The surface this binder covers is a helix rich in small side chains, followed by a short loop and a strand, with charged residues around the rim. It belongs to a thiamine-binding protein domain-containing protein from Bacteroidota, and the binder is a nanobody (VHH).

Target sequence: MSYNVNMAIQVLPLHLPQIEAYSVVDAAIACIQASGLHYVVCPFETVVEGPYDKVMQLLTDIQDACNKAGADSVLINMKLQRSFVKDIAIDDKIGKYK

Starting nanobody: QLQLVETGGGLVKPGGSLRLSCVVSGFTVSDYAVAWVRQAPGKELEWVSTINDKYDIKYYEDSVRGRFTISTDNAKNTLYLQMSSLKPEDTAVYYCARLGPYTNKVFDPDGPWGQGTQVTVSS

Co-folded model of the target and the binder:
Amino acid sequence: MSYNVNMAIQVLPLHLPQIEAYSVVDAAIACIQASGLHYVVCPFETVVEGPYDKVMQLLTDIQDACNKAGADSVLINMKLQRSFVKDIAIDDKIGKYK
Amino acid sequence: QLQLVETGGGLVKPGGSLRLSCVVSGFTVSDYAVAWVRQAPGKELEWVSTINDKYDIKYYEDSVRGRFTISTDNAKNTLYLQMSSLKPEDTAVYYCARLGPYTNKVFDPDGPWGQGTQVTVSS
Repeated sequence: MSYNVNMAIQVLPLHLPQIEAYSVVDAAIACIQASGLHYVVCPFETVVEGPYDKVMQLLTDIQDACNKAGADSVLINMKLQRSFVKDIAIDDKIGKYK
Repeated sequence: QLQLVETGGGLVKPGGSLRLSCVVSGFTVSDYAVAWVRQAPGKELEWVSTINDKYDIKYYEDSVRGRFTISTDNAKNTLYLQMSSLKPEDTAVYYCARLGPYTNKVFDPDGPWGQGTQVTVSS
């Protein structure tokens, strides 16, 4: 497998009223929550930490969950930090500000 | 208030099966992400599996995938873990927990968990 990466994930359901869009986003967060990966929910996005292959599979699962929850189309904004020589940890970014 | 009670542990031989139960009160099990975690002697807590029935979501840790099945029975407000093809490395105390909404804080020393149920896999 690979070193742990961080990925920030923001899901934007398209062509839905805002109330229904929130329900789709809740389904996406439920996938992240259930995945067993380390994560932090933030106002604009959720940051996930895990092996590259697990994070990429989670991204696929999120899309499926959004479709099941009623979205025919989603826009997903993603930021990936990946090192090929060491793990990336969420706590290295925010631990000193706690 | 919120209670989780684990039962169903025991001693089994390698290759055997057990079903763990977690009876929940204080919330509806099918409305939340609920998980099984385990702790082997001298080891840290290890996440095993999570179900969120509301969204039809199940996840498993790699070492148990294909051998363990997580499920709920909403009528009994109970979470289950069906374990098969058990291995000595599955030996641990098993706990159920409700997961929080903002981080995957599986263990809270001050938070609600059950007493756990011991699973021992030994020849």

Numbering runs sequentially along each chain and follows no antibody scheme. At the start, the nanobody's CDR2 loop lies along the target helix from D26 to S35, its framework residue W47 rests on target S35 and G36, and its CDR3 loop reaches the strand around target Y39. All structures and effects here come from computer prediction and assessment of the interface, with nothing measured. Each design is built on and compared with the template, the best design so far.

What happens when I57F and Y59I are made together in CDR2?

The calculation strongly disfavors the pair. In the template, binder I57 sits against target A30 and C31, while binder Y59 covers target A34 and S35 and hydrogen bonds to target D61. The design cannot be placed reliably on the target. Losing the tyrosine hydroxyl may matter, as may the extra bulk at 57.

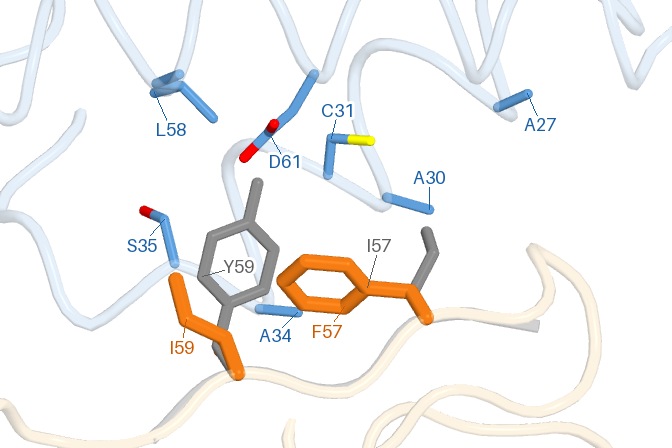
I57F and Y59I overlaid on the template pose near target A30, C31 and D61, with old side chains gray, new ones orange and target residues blue. Throughout, dashed lines are the polar contacts of just the one model drawn; the description keeps to bonds found in a majority of the models.

How do I57V and Y59W fare at the same positions?

They are predicted to destabilize the complex greatly, and no dependable binding mode emerges. Valine has less reach toward the helix, while tryptophan is bulkier than tyrosine and lacks its hydroxyl, so either could spoil the fit.

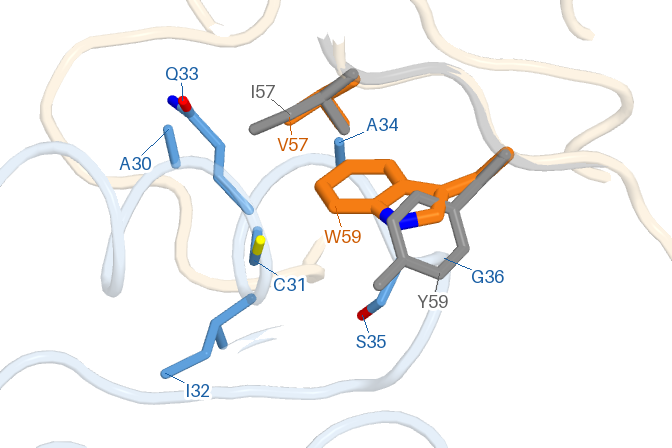
I57V and Y59W overlaid on the template pose along target A30 to G36.

What about L99E with T103L in CDR3?

This design is strongly disfavored. Binder L99 only grazes target Q33, and binder T103 brushes target Y39 and V40. Such light contacts do not explain why the model fails to settle on a position.

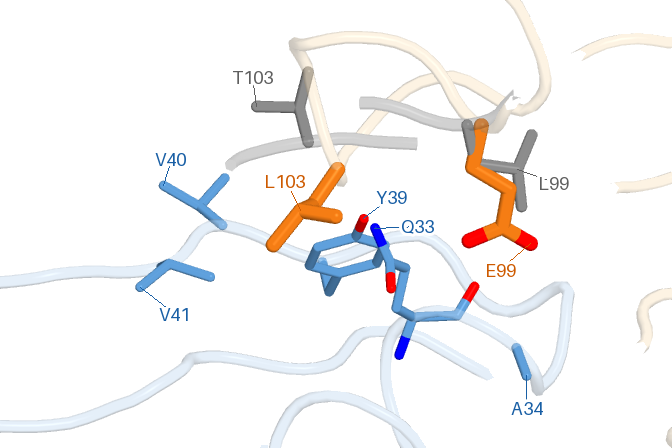
L99E and T103L overlaid on the template pose near target Q33, Y39 and V40.

What is the effect of T50V with Y55F?

A large destabilization is predicted. In CDR2, T50 touches target A34, and binder Y55 lies across target D26, A27 and A30. Both changes roughly preserve shape while removing a hydroxyl, yet the binding geometry becomes uncertain. Neither hydroxyl has an identified bond to the target that would explain this.

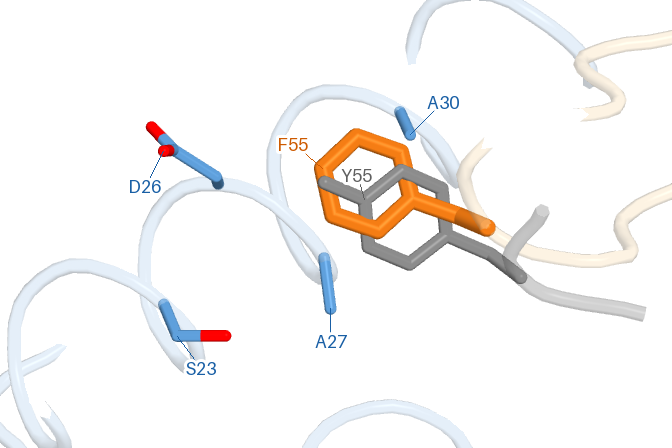
Y55F beside target D26, A27 and A30.

How does Y59L do alongside L99E?

The calculation heavily disfavors it and finds no convincing pose. Leucine cannot keep the tyrosine's hydrogen bond to target D61, and glutamate brings a charge near target Q33. Either might be responsible.

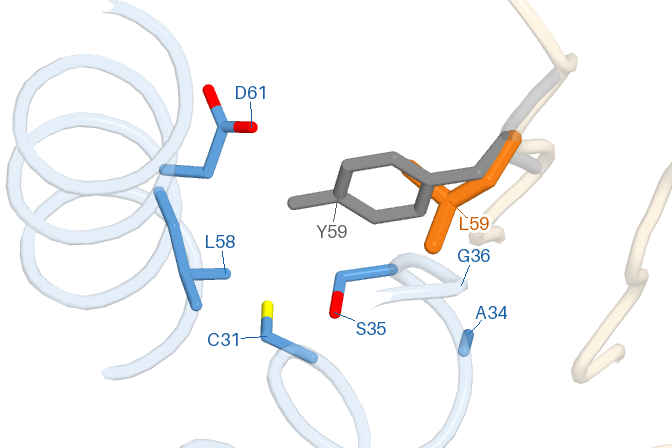
Y59L overlaid on the template pose near target A34, S35 and D61.

And I57M with N104H?

These are predicted to destabilize the complex severely, leaving its arrangement unresolved. Flexible methionine may fit target A30 and C31 less snugly than isoleucine. Binder N104 contacts target Y39 and hydrogen bonds to the backbone of target L37, a bond histidine may not reproduce.

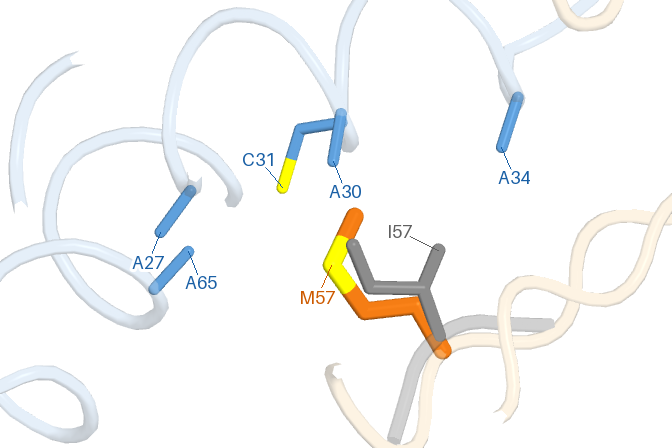
I57M overlaid on the template pose near target A30 and C31.

What does Y102R do by itself in CDR3?

It is favored by the calculation and enters the template. The tyrosine leans on target V41 and shares a backbone hydrogen bond with it, whereas arginine hardly reaches that residue. The contacts therefore do not account for the gain.

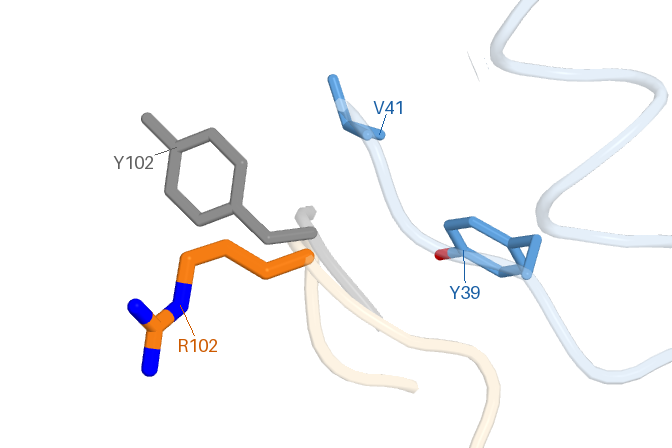
Y102R beside target Y39 and V41.

What follows from T103S with K105R?

The pair is predicted to stabilize the complex, and both are kept. Where threonine only skimmed target Y39, serine makes a backbone hydrogen bond to it. Arginine settles against target H38, where lysine had no lasting partner. A closer hold on the strand probably helps, though neither change can be credited alone.

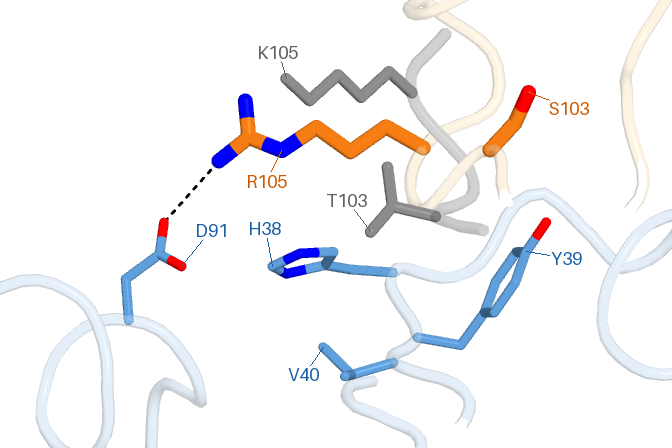
T103S and K105R near target H38, Y39 and D91.

How does the complex respond to N104G?

The change is disfavored. Glycine gives up the asparagine's contact with target H38 and pairs its backbone with target Y39. Nearby CDR3 residues gain contacts with target Q33, V40 and V41, but binder S103 loses its bond to target Y39, and binder A33 and L99 leave target Q33. The rearrangement, or glycine's flexibility, may cost more than it returns.

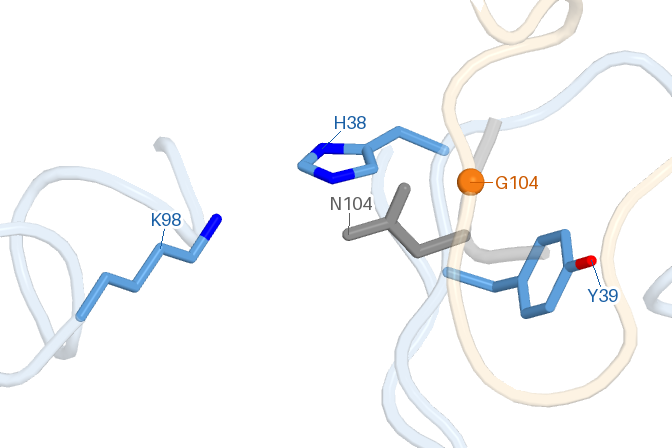
N104G near target H38, Y39 and K98.

What comes of V106P with F107T, further along CDR3?

The calculation favors this design, which becomes the template. Neither original residue keeps contact with the target. Proline now rests on target G36 and threonine remains unengaged, while binder A33 and L99 lose their packing against target Q33. Proline may both cover the target loop and stiffen CDR3, but its effect is not isolated.

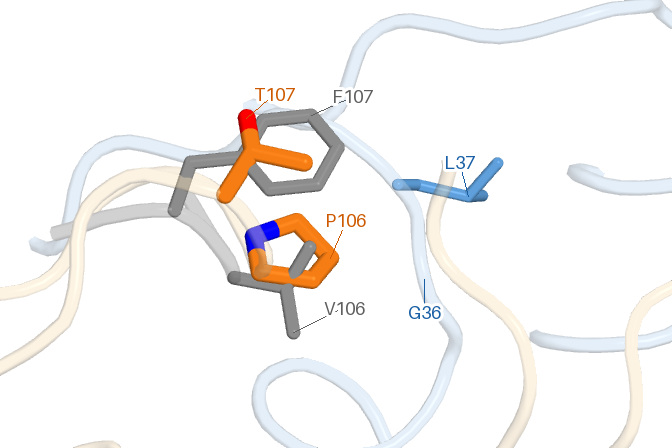
V106P and F107T near target G36 and L37.

What does K58R do in CDR2?

Predicted stability is essentially unchanged, so the template keeps lysine. Neither side chain engages the target consistently, and both are positive, which probably explains the indifference.

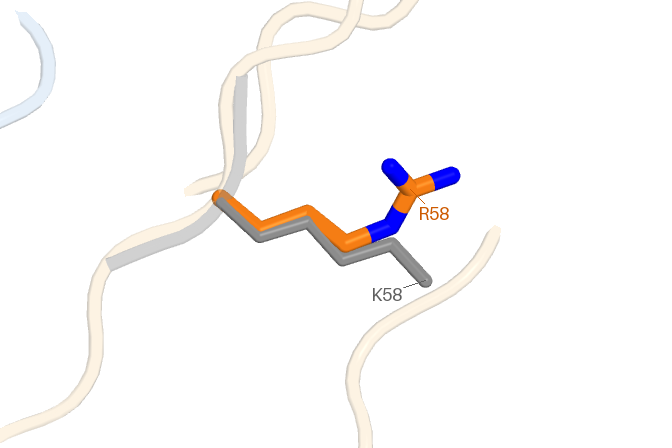
K58R, with no target residue close enough to draw.

How about T50V with P106G?

The combination is strongly disfavored and yields no trustworthy pose. Glycine removes the ring that meets target G36 and may loosen CDR3, while valine removes a hydroxyl near target A34. Their shares of the loss are unknown.

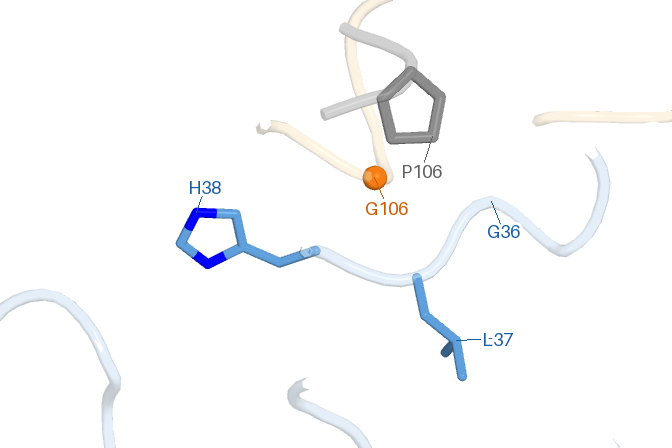
P106G near target G36, L37 and H38.

Where do D53G and Y55F lead?

They are predicted to destabilize the complex. Phenylalanine preserves the packing against target D26, A27 and A30, binder position 53 has no steady target partner either way, and binder P101 gains a backbone hydrogen bond to target Q33. The contacts leave the loss unexplained, although glycine could make CDR2 more mobile.

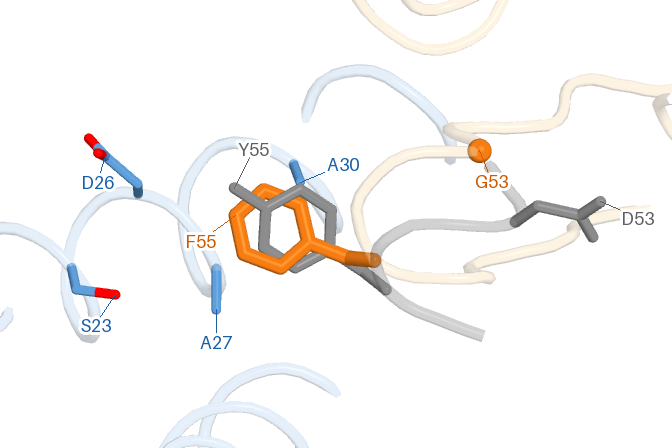
D53G and Y55F near target D26, A27 and A30.

What if N52T is paired with I57W?

The calculation strongly disfavors the result. Threonine meets target A30 and A34, where asparagine only brushed the former. Tryptophan keeps target C31 and trades target A30 for D61 and A65. Other contacts appear too, but binder S103 loses its bond to target Y39. The large ring may force a poorer overall fit despite the added contacts.

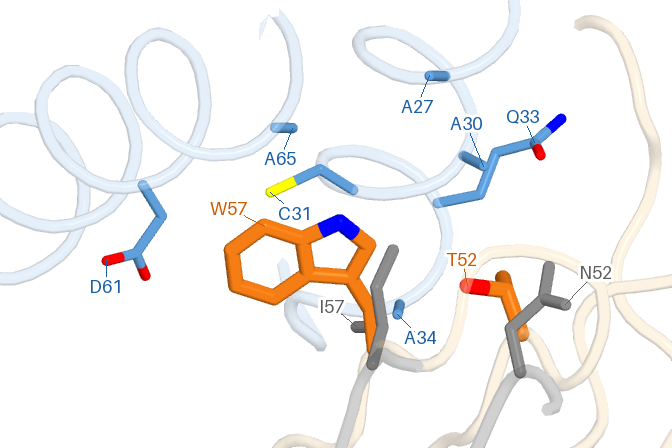
N52T and I57W among target A30, C31, A34, D61 and A65.

How does T50V perform with R105H?

The complex is predicted to be greatly destabilized, with no clear placement of the binder. In the current template, R105 lies against target H38, hydrogen bonds to it and forms a salt bridge with target D91. Shorter, mostly neutral histidine is unlikely to do all this, and the valine near target A34 may also contribute.

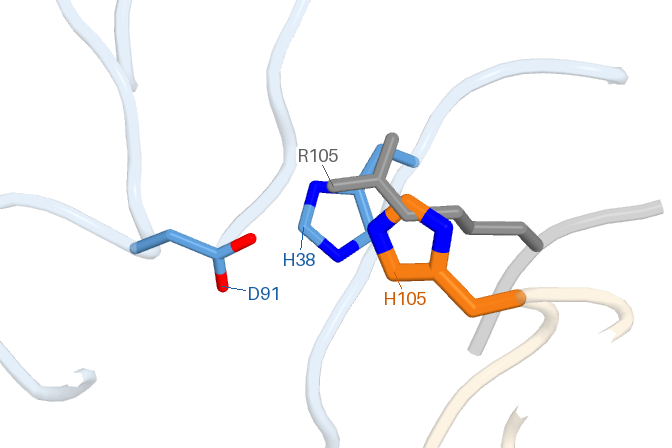
R105H beside target H38 and D91.

What do Y55H and N104Q bring?

Together they are heavily disfavored, and the pose is uncertain. Histidine offers target A27 and A30 a smaller, more polar ring. Binder N104 by now pairs its backbone with target Y39, which glutamine could also do in principle, so its role is unclear.

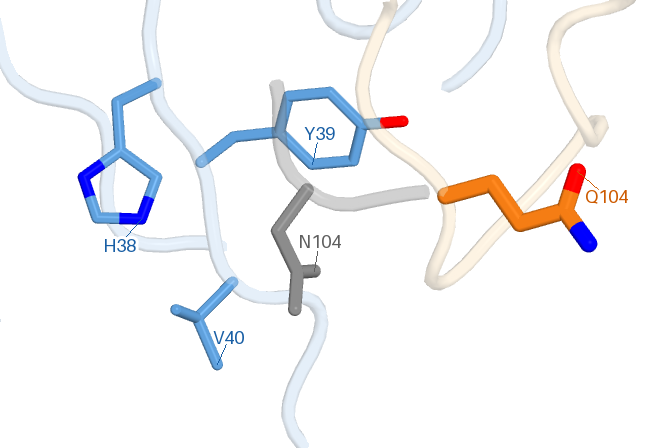
N104Q overlaid on the template pose near target H38, Y39 and V40.

What happens with Y59V and N104H?

The predicted destabilization is large. Valine retains only target A34, losing target S35 and the hydrogen bond to target D61, and binder I57 slips off target C31. Histidine keeps the backbone bond to target Y39 and adds packing there, while other CDR3 bonds shift. The thinner helix contact seems the likelier cause.

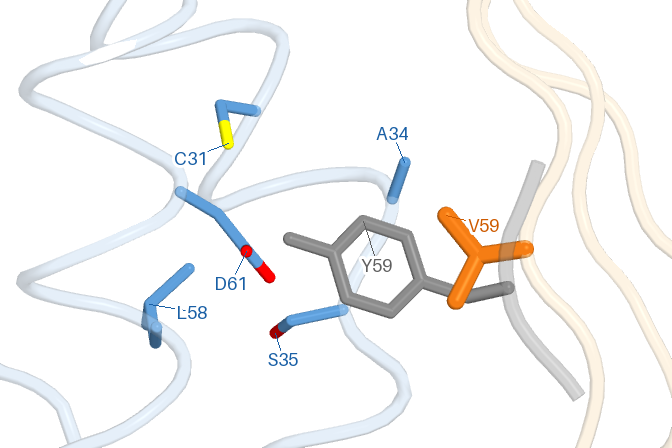
Y59V near target A34, S35 and D61.

And Y55M together with G100T?

The calculation strongly disfavors them and cannot seat the binder with confidence. Methionine lacks the flat ring that covers target D26, A27 and A30. Binder G100 passes close to target Q33 and Y39, where a branched side chain might crowd the loop.

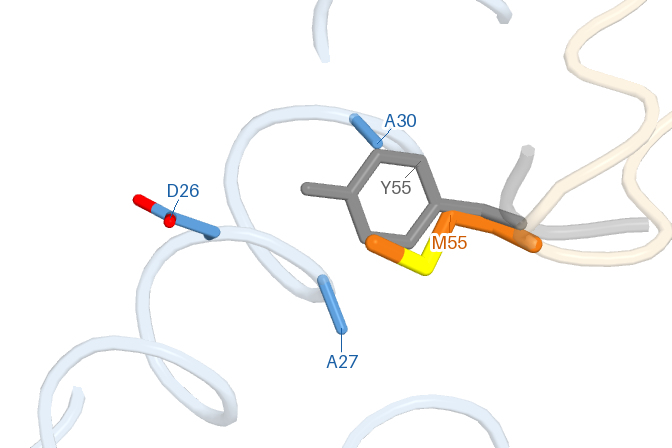
Y55M beside target D26, A27 and A30.

How do S103D and R105K compare with the template?

They are disfavored. Aspartate gains a salt bridge to target K98 but loses the backbone bond to target Y39. Lysine retains the packing against target H38 and the salt bridge to target D91, without arginine's hydrogen bond to that histidine. New backbone bonds from binder G100 and P101 apparently do not compensate.

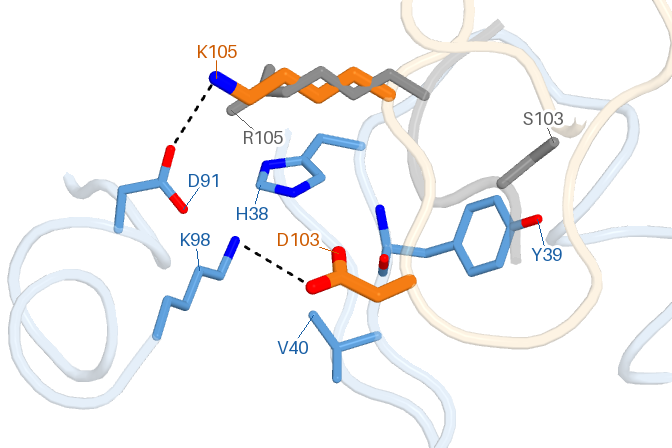
S103D and R105K near target H38, Y39, D91 and K98.

The best design overall carries Y102R, T103S, K105R, V106P and F107T, all in CDR3. The calculation strongly favors it over the start and models its interface with confidence.

Final nanobody: QLQLVETGGGLVKPGGSLRLSCVVSGFTVSDYAVAWVRQAPGKELEWVSTINDKYDIKYYEDSVRGRFTISTDNAKNTLYLQMSSLKPEDTAVYYCARLGPRSNRPTDPDGPWGQGTQVTVSS

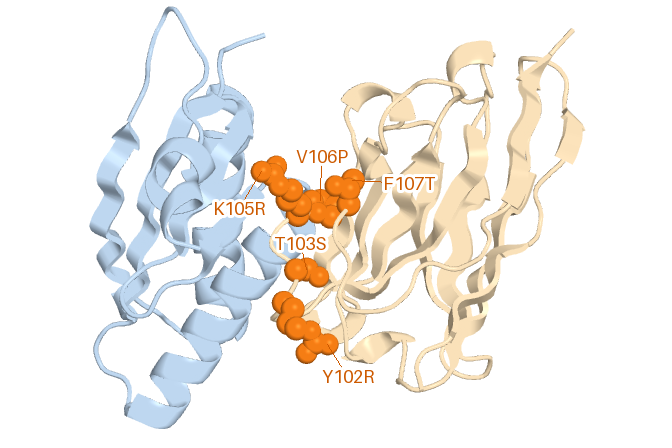
The whole final complex, with the target pale blue, the binder pale orange and side chains that differ from the start as orange spheres.

What, then, does this target want from a binder?

Along the helix, the predictions favor the original CDR2 side chains: threonine at 50, tyrosine lying over the alanines at 55, compact isoleucine at 57, and tyrosine at 59 to bond with target D61. Binder W47 and the salt bridges from binder D56 and D62 to target K68 and K54, respectively, persist but are untested.

Along the loop and strand, they favor binder S103 and N104 making backbone bonds to target Y39, arginine at 105 spanning target H38 and D91, and proline at 106 against target G36, accompanied by threonine at 107. Arginine at 102 is also favored, for no evident interface reason.

The predictions argue against resizing the helix-facing side chains, removing their hydroxyls or adding glycine to the loops, though most of that evidence comes from paired changes. Extra contacts alone do not ensure a predicted gain.